Reading a nanobody interface on a HEAT repeat protein

The target is a HEAT repeat domain-containing protein from Gammaproteobacteria, and the chain shown may be one domain of it. HEAT repeats are pairs of helices that stack side by side.

Target: MSNCCSDPTEIPKLDPRELVREQTRHGDLQRELFTGDPEKLMLHELREASTYLRELAALRAHYDSVRLAAIALLDQPSASVVQRIIDKEPETEIGKAAATQLQKIQ

The binder is a nanobody, numbered sequentially along the chain shown rather than by an antibody scheme.

Starting design: DVQLVESGGGLVQAGGSLGLSCAASGTIYSINSMGWYRQAPGKQREMVATSNSGGRTSYADSAKGRFTISRDNAKNTVYLQMNSLKPEDTAVYYCNYFALSDNYQILDYWGQGTQVTVSS

Structures and outcomes here are all computed, not measured, so experiments might show something different.

In the starting model, the binder lies across helices of the target. Its first two loops, CDR1 and CDR2, sit near the target's Lys40 to Glu45. In CDR1, Ile31 meets Leu43 and Ser33 meets His44; in CDR2, Arg56 forms salt bridges with Glu32 and Glu45. The long CDR3 does the rest: Phe98 covers Leu43, His44 and Arg47, Leu100 and Ile106 reach Ala69, Ala72 and Leu73, Tyr104 bonds to Glu93, and Asp108 pairs with Arg47. Each step below changes the reference, meaning the best design so far.

1. Problem: The change is S33R. Ser33, in CDR1, packs against the target's His44. For predicted binding to the target, is the S33R variant an upgrade or a downgrade? Solution: A downgrade, by prediction, and the reference stays. The model finds no reliable placement for Arg33, so its contacts cannot be read. A long, charged side chain probably suits this spot less well than a small one.

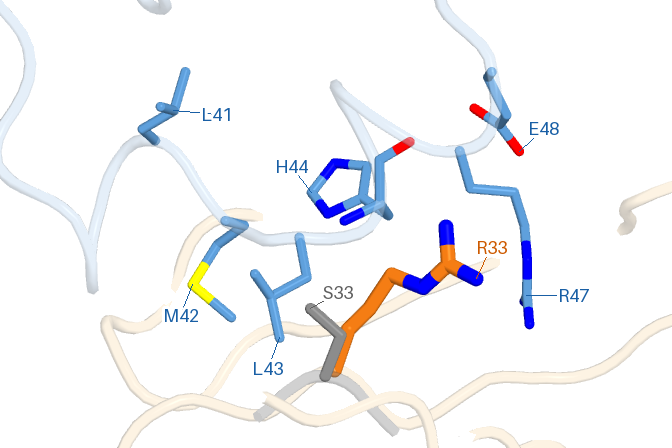
Close-up of S33R, with the old side chain in gray, the new one in orange and target residues, including Leu43, His44 and Arg47, in blue. Throughout, dashed lines are the polar contacts of just the one model drawn; a bond that most other predictions lack is treated as absent in the text.

2. Problem: The changes are S33G/G35R/L100Y. Ser33 packs on the target's His44, Gly35 has no steady contact, and Leu100 in CDR3 packs on Ala69. Does the variant still hold onto the target as well as before, by prediction? Solution: No, it is predicted to hold on less well, and the reference is kept. None of the three new residues is placed with confidence. Arg35 brings bulk and charge where there was no side chain, a possible cause, but the three changes cannot be told apart.

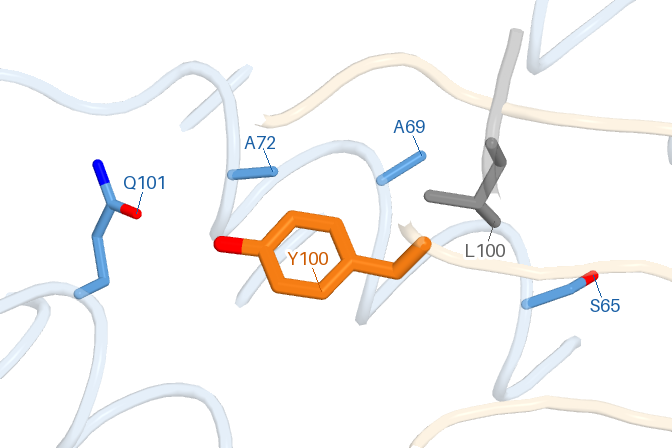
Close-up of L100Y beside the target's Ser65, Ala69, Ala72 and Gln101.

3. Problem: The changes are S33N/L100Y. As before, the reference has Ser33 against the target's His44 and Leu100 against Ala69. Tell me whether the variant gains or loses predicted affinity for the target. Solution: It loses affinity, according to the model, and the reference stands. Neither new side chain has a dependable position. Both are larger than the ones they replace, which may crowd the contact, though this pairing does not show which one matters.

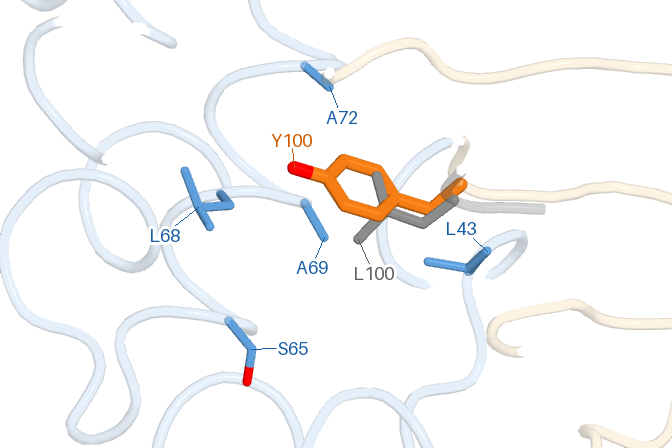
Close-up of L100Y beside the target's Leu43, Ser65, Leu68, Ala69 and Ala72.

4. Problem: The changes are A99S/Y104L, both in CDR3. Ala99 only grazes the target's Leu43, while Tyr104 packs on Leu68 and Glu93 and hydrogen-bonds to Glu93. May I ask whether the variant is predicted to bind less or more avidly than the reference? Solution: Less avidly, by prediction, so the reference is unchanged. The new residues cannot be placed with confidence. Leucine's side chain cannot hydrogen-bond to Glu93, a likely part of the loss, although A99S came along with it.

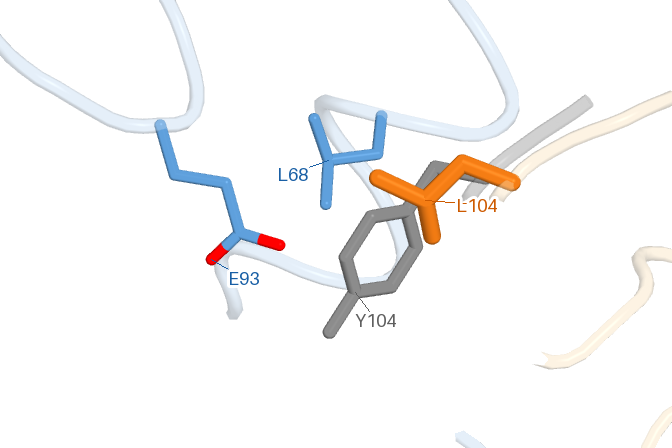
Close-up of Y104L beside the target's Leu68 and Glu93.

5. Problem: The change is F98I. Phe98, in CDR3, packs on the target's Leu43, His44 and Arg47. I would appreciate knowing whether this substitution is predicted to improve or spoil binding. Solution: It is predicted to improve it, and by a large margin, so F98I is carried into the reference. Ile98 keeps all three contacts. Nearby, the binder's Tyr37 now also packs on Glu48, and Thr50 on Met42. Isoleucine stays greasy with less bulk, which perhaps lets its neighbors settle closer.

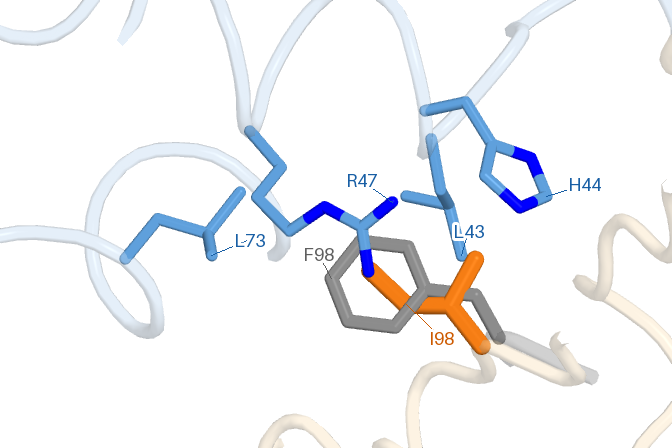
Close-up of F98I beside the target's Leu43, His44, Arg47 and Leu73.

6. Problem: The changes are S33F/S58L. In the new reference, Ser33 packs on the target's His44 and its side chain hydrogen-bonds to the backbone of Leu43; Ser58, in CDR2, lightly touches Met42 and Glu45. For predicted binding, is the variant an upgrade or a downgrade? Solution: A steep downgrade, by prediction, and the reference remains. Neither new residue has a trustworthy pose. Phenylalanine's side chain cannot make serine's hydrogen bond, which may contribute, but S58L is not tested separately.

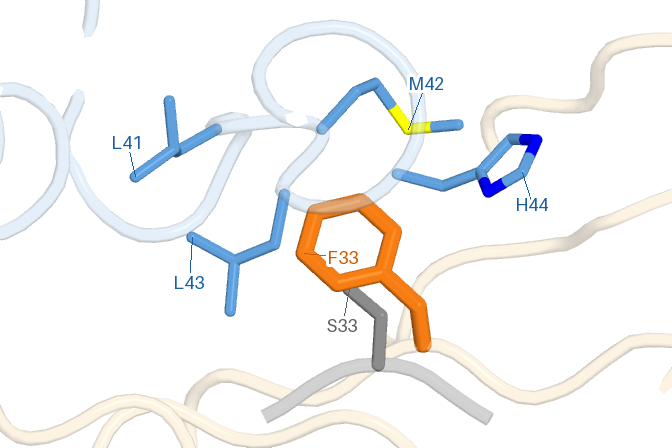
Close-up of S33F beside the target's Leu41, Met42, Leu43 and His44.

7. Problem: The changes are N32I/I106L. Asn32, in CDR1, only brushes the target's Leu43; Ile106, in CDR3, packs on Ala72 and Leu73. Does the variant still hold onto the target as well as before, by prediction? Solution: No, it is predicted to hold on far less well, and the reference stays. Leu106 even adds Ala69 to its contacts, and Asn52 gains a hydrogen bond to Glu39. But the whole pose shifts, and Ile31 and Ser33 lose their contacts with Leu43 and His44. Those losses probably outweigh the gains; which change causes the shift is unclear.

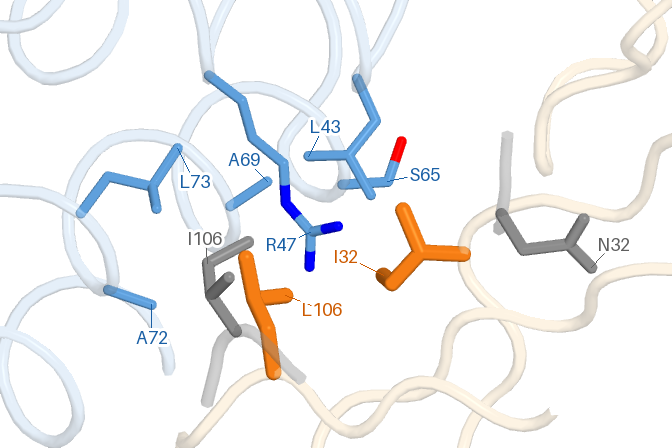
Close-up of I106L and N32I beside the target's Leu43, Arg47, Ser65, Ala69, Ala72 and Leu73.

8. Problem: The changes are S33A/I98R. Ser33 bonds to the target's Leu43 backbone and packs on His44, while Ile98 packs on Leu43, His44 and Arg47. Tell me whether the variant gains or loses predicted affinity. Solution: It loses a great deal, according to the model, and the reference holds. Neither replacement is placed reliably. Arg98 would bring positive charge near the target's positive Arg47, a plausible source of repulsion, but S33A may share the blame.

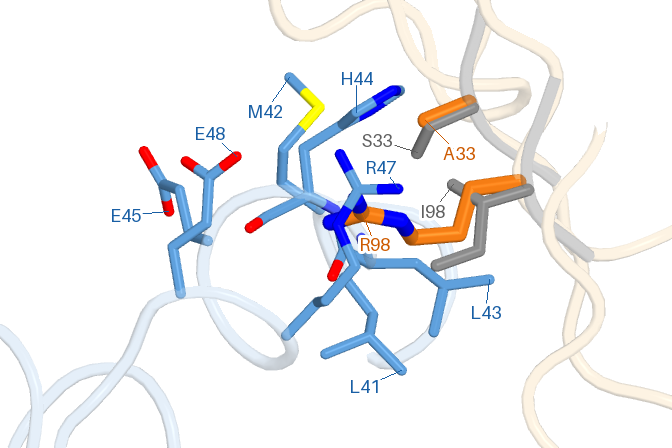
Close-up of I98R and S33A, with the variant laid onto the earlier design's pose, beside target residues including Leu43, His44 and Arg47.

9. Problem: The changes are N96S/I98Q/A99Y, all in CDR3. Asn96 hydrogen-bonds to the target's His44 and Arg47, Ile98 packs on Leu43, His44 and Arg47, and Ala99 grazes Leu43. May I ask whether the variant is predicted to bind less or more avidly than the reference? Solution: Far less avidly, by prediction, so nothing is carried forward. Ser96 has no steady contact, Gln98 keeps only Leu43, and Tyr99 still just grazes it. Ile31 moves from Leu43 to Pro38 and Glu39, and Ser33 loses its contacts. Polar glutamine is probably a poorer match for Leu43 than isoleucine, though the three effects are mixed.

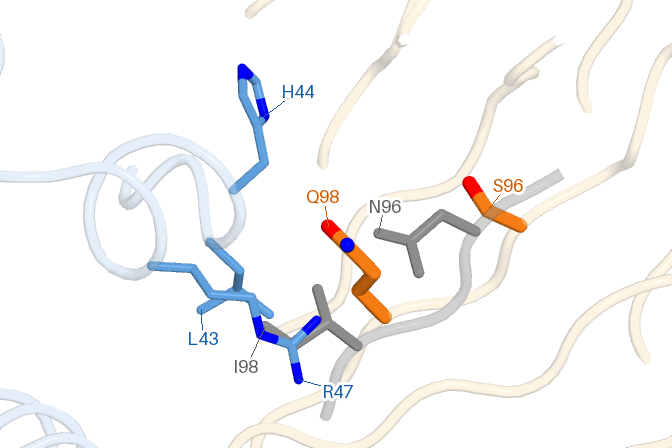
Close-up of I98Q and N96S beside the target's Leu43, His44 and Arg47.

10. Problem: The change is Y104H. In the reference, Tyr104 packs on the target's Leu68, Glu93 and Ala97 and hydrogen-bonds to Glu93. I would appreciate knowing whether this substitution is predicted to improve or spoil binding. Solution: It seems to do neither, by prediction, and the reference is left as it was. His104 keeps every one of those contacts; elsewhere, Asn52 stops packing on Lys40. Histidine is also aromatic and able to hydrogen-bond, which likely explains the even result.

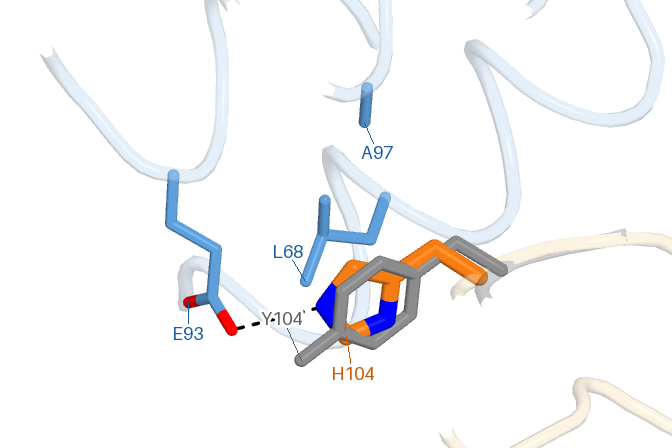
Close-up of Y104H beside the target's Leu68, Glu93 and Ala97.

11. Problem: The changes are N32L/R56K/Y104K. Asn32 brushes the target's Leu43, Arg56 makes salt bridges with Glu32 and Glu45 and packs on Met42, and Tyr104 packs on Leu68, Glu93 and Ala97 with a bond to Glu93. For predicted binding, is the variant an upgrade or a downgrade? Solution: A severe downgrade, by prediction, and the reference survives. None of the new side chains can be located with confidence. Lysine lacks tyrosine's aromatic ring, which may hurt at position 104, but the trio cannot be separated.

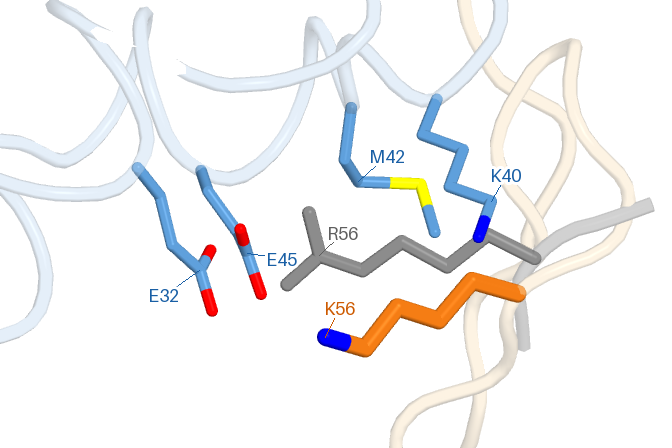
Close-up of R56K, with the variant laid onto the earlier design's pose, beside the target's Glu32, Lys40, Met42 and Glu45.

12. Problem: The changes are S33T/R56H. Ser33 bonds to the target's Leu43 backbone and packs on His44; Arg56 pairs with Glu32 and Glu45 and packs on Met42. Does the variant still hold onto the target as well as before, by prediction? Solution: Yes, and it is predicted to hold on better, so both changes enter the reference. Thr33 keeps both of serine's contacts. His56 gives up the salt bridges and packs on Lys40 instead, while Thr50 gains a hydrogen bond to His44. Threonine retains the hydroxyl and adds a little greasy surface, which may help, but the pair shares the credit.

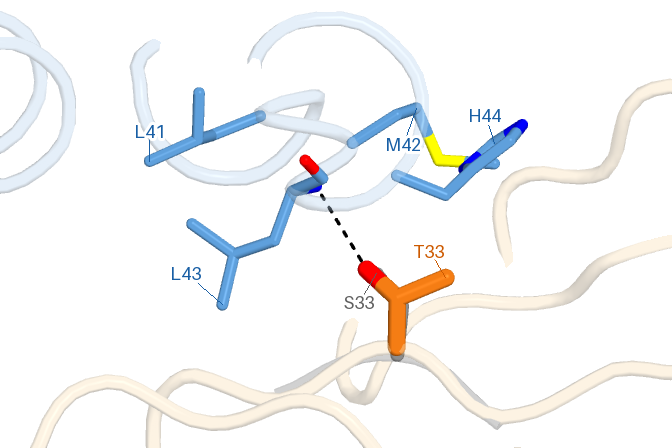
Close-up of S33T beside the target's Leu41, Met42, Leu43 and His44.

13. Problem: The changes are H56W/D102S/Y104H. His56 packs on the target's Lys40, Asp102 has no steady contact, and Tyr104 packs on Leu68, Glu93 and Ala97 and bonds to Glu93. Tell me whether the variant gains or loses predicted affinity. Solution: It gains affinity, according to the model, and all three changes are carried forward. Yet the contacts at these positions stay the same, so they do not explain the gain. Tryptophan's larger surface over Lys40 is one possibility, not an isolated cause.

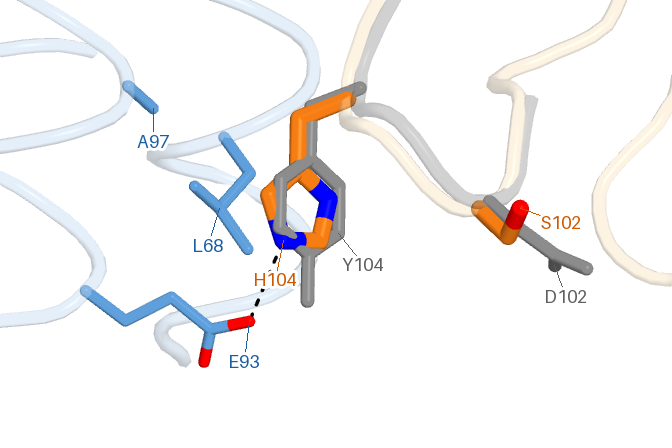
Close-up of Y104H and D102S beside the target's Leu68, Glu93 and Ala97.

14. Problem: The changes are I31T/I106V/D108Y. Ile31 packs on the target's Leu43, Ile106 on Ala72 and Leu73, and Asp108 forms a salt bridge with Arg47. May I ask whether the variant is predicted to bind less or more avidly than the reference? Solution: Far less avidly, by prediction, and the reference stays. Val106 keeps its contacts, but Thr31 barely reaches Leu43, and Tyr108 packs on Arg47 without a charge to pair with it. The pose shifts, and Tyr37 and Asn96 lose hydrogen bonds to Glu48 and Arg47. The missing negative charge is a likely factor among several.

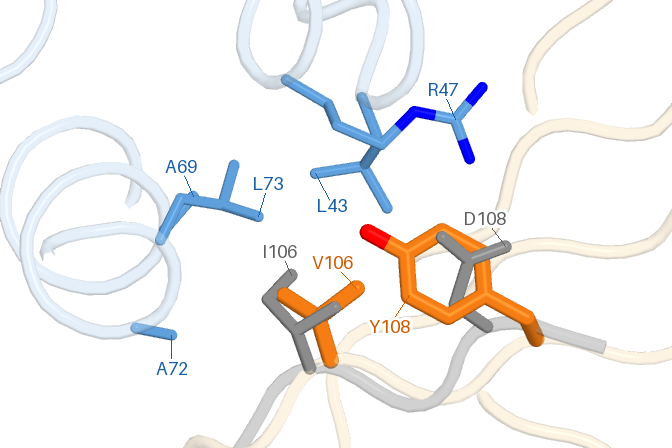
Close-up of I106V and D108Y beside the target's Leu43, Arg47, Ala69, Ala72 and Leu73.

15. Problem: The change is D108G. Asp108, in CDR3, forms a salt bridge with the target's Arg47. I would appreciate knowing whether this substitution is predicted to improve or spoil binding. Solution: It is predicted to spoil it badly, so the reference keeps Asp108. Gly108 makes no steady contact. With only this residue changed, the lost charge pairing is the likeliest reason.

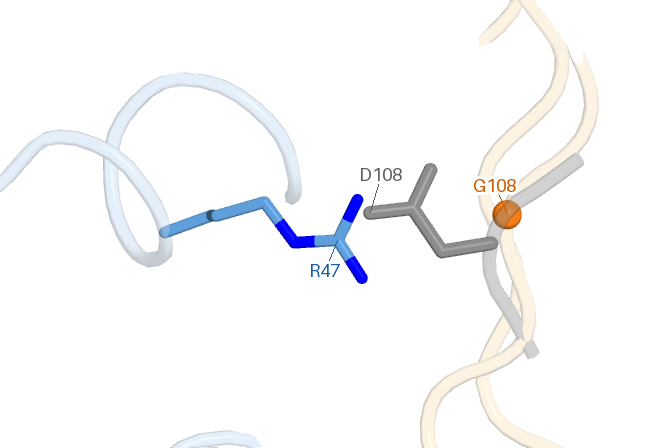
Close-up of D108G beside the target's Arg47.

16. Problem: The change is N96T. Asn96, in CDR3, hydrogen-bonds to the target's Arg47. For predicted binding, is the variant an upgrade or a downgrade? Solution: A downgrade, by prediction, and the reference is retained. Thr96 has no steady contact with the target. Threonine is polar too, but shorter than asparagine, so it probably falls short of Arg47.

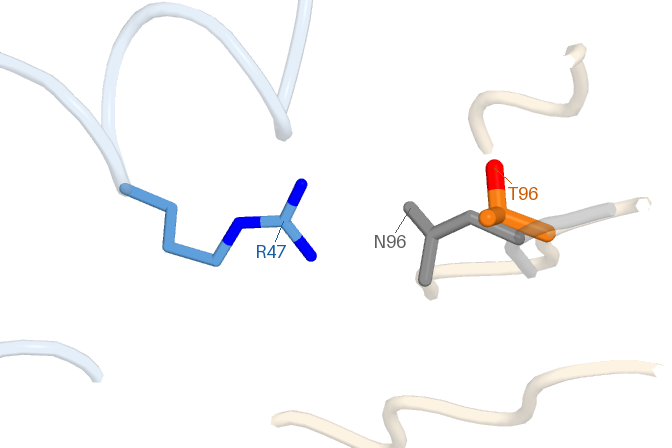
Close-up of N96T beside the target's Arg47.

The best design is therefore the reference from step 13, which carries S33T, R56W, F98I, D102S and Y104H relative to the start. It is predicted to bind far better than the starting design, in a pose modelled with confidence, though whether it truly binds is unknown.

Final design: DVQLVESGGGLVQAGGSLGLSCAASGTIYSINTMGWYRQAPGKQREMVATSNSGGWTSYADSAKGRFTISRDNAKNTVYLQMNSLKPEDTAVYYCNYIALSSNHQILDYWGQGTQVTVSS

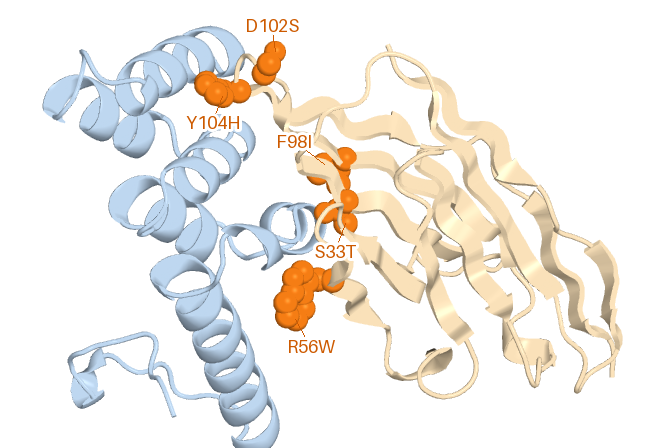
The whole final complex, with the target in pale blue, the binder in pale orange and the side chains that differ from the start as orange spheres.

What this target wants from a binder, as far as the predictions go, is a greasy core ringed by well-placed polar groups. At position 98, the predictions favor compact, greasy isoleucine over phenylalanine against Leu43 and Arg47; arginine and glutamine appear only in losing combinations. Position 108 needs a negative charge for Arg47, and position 96 favors asparagine, which bonds to the same residue. Position 104 favors an aromatic side chain that can hydrogen-bond to Glu93, and tyrosine and histidine serve about equally there. Position 33 seems to want a small side chain with a hydroxyl, to bond to the backbone of Leu43 beside His44.

Other lessons are looser, because the changes came together. Ile31, Leu100 and Ile106 fill greasy contacts, and every set that altered them fared worse. At position 56, the salt bridges to Glu32 and Glu45 look dispensable, since histidine and then tryptophan over Lys40 came with gains. The predictions advise against bulk or charge at position 33, positive charge near Arg47, and any trade that gives up the Asp108 pairing.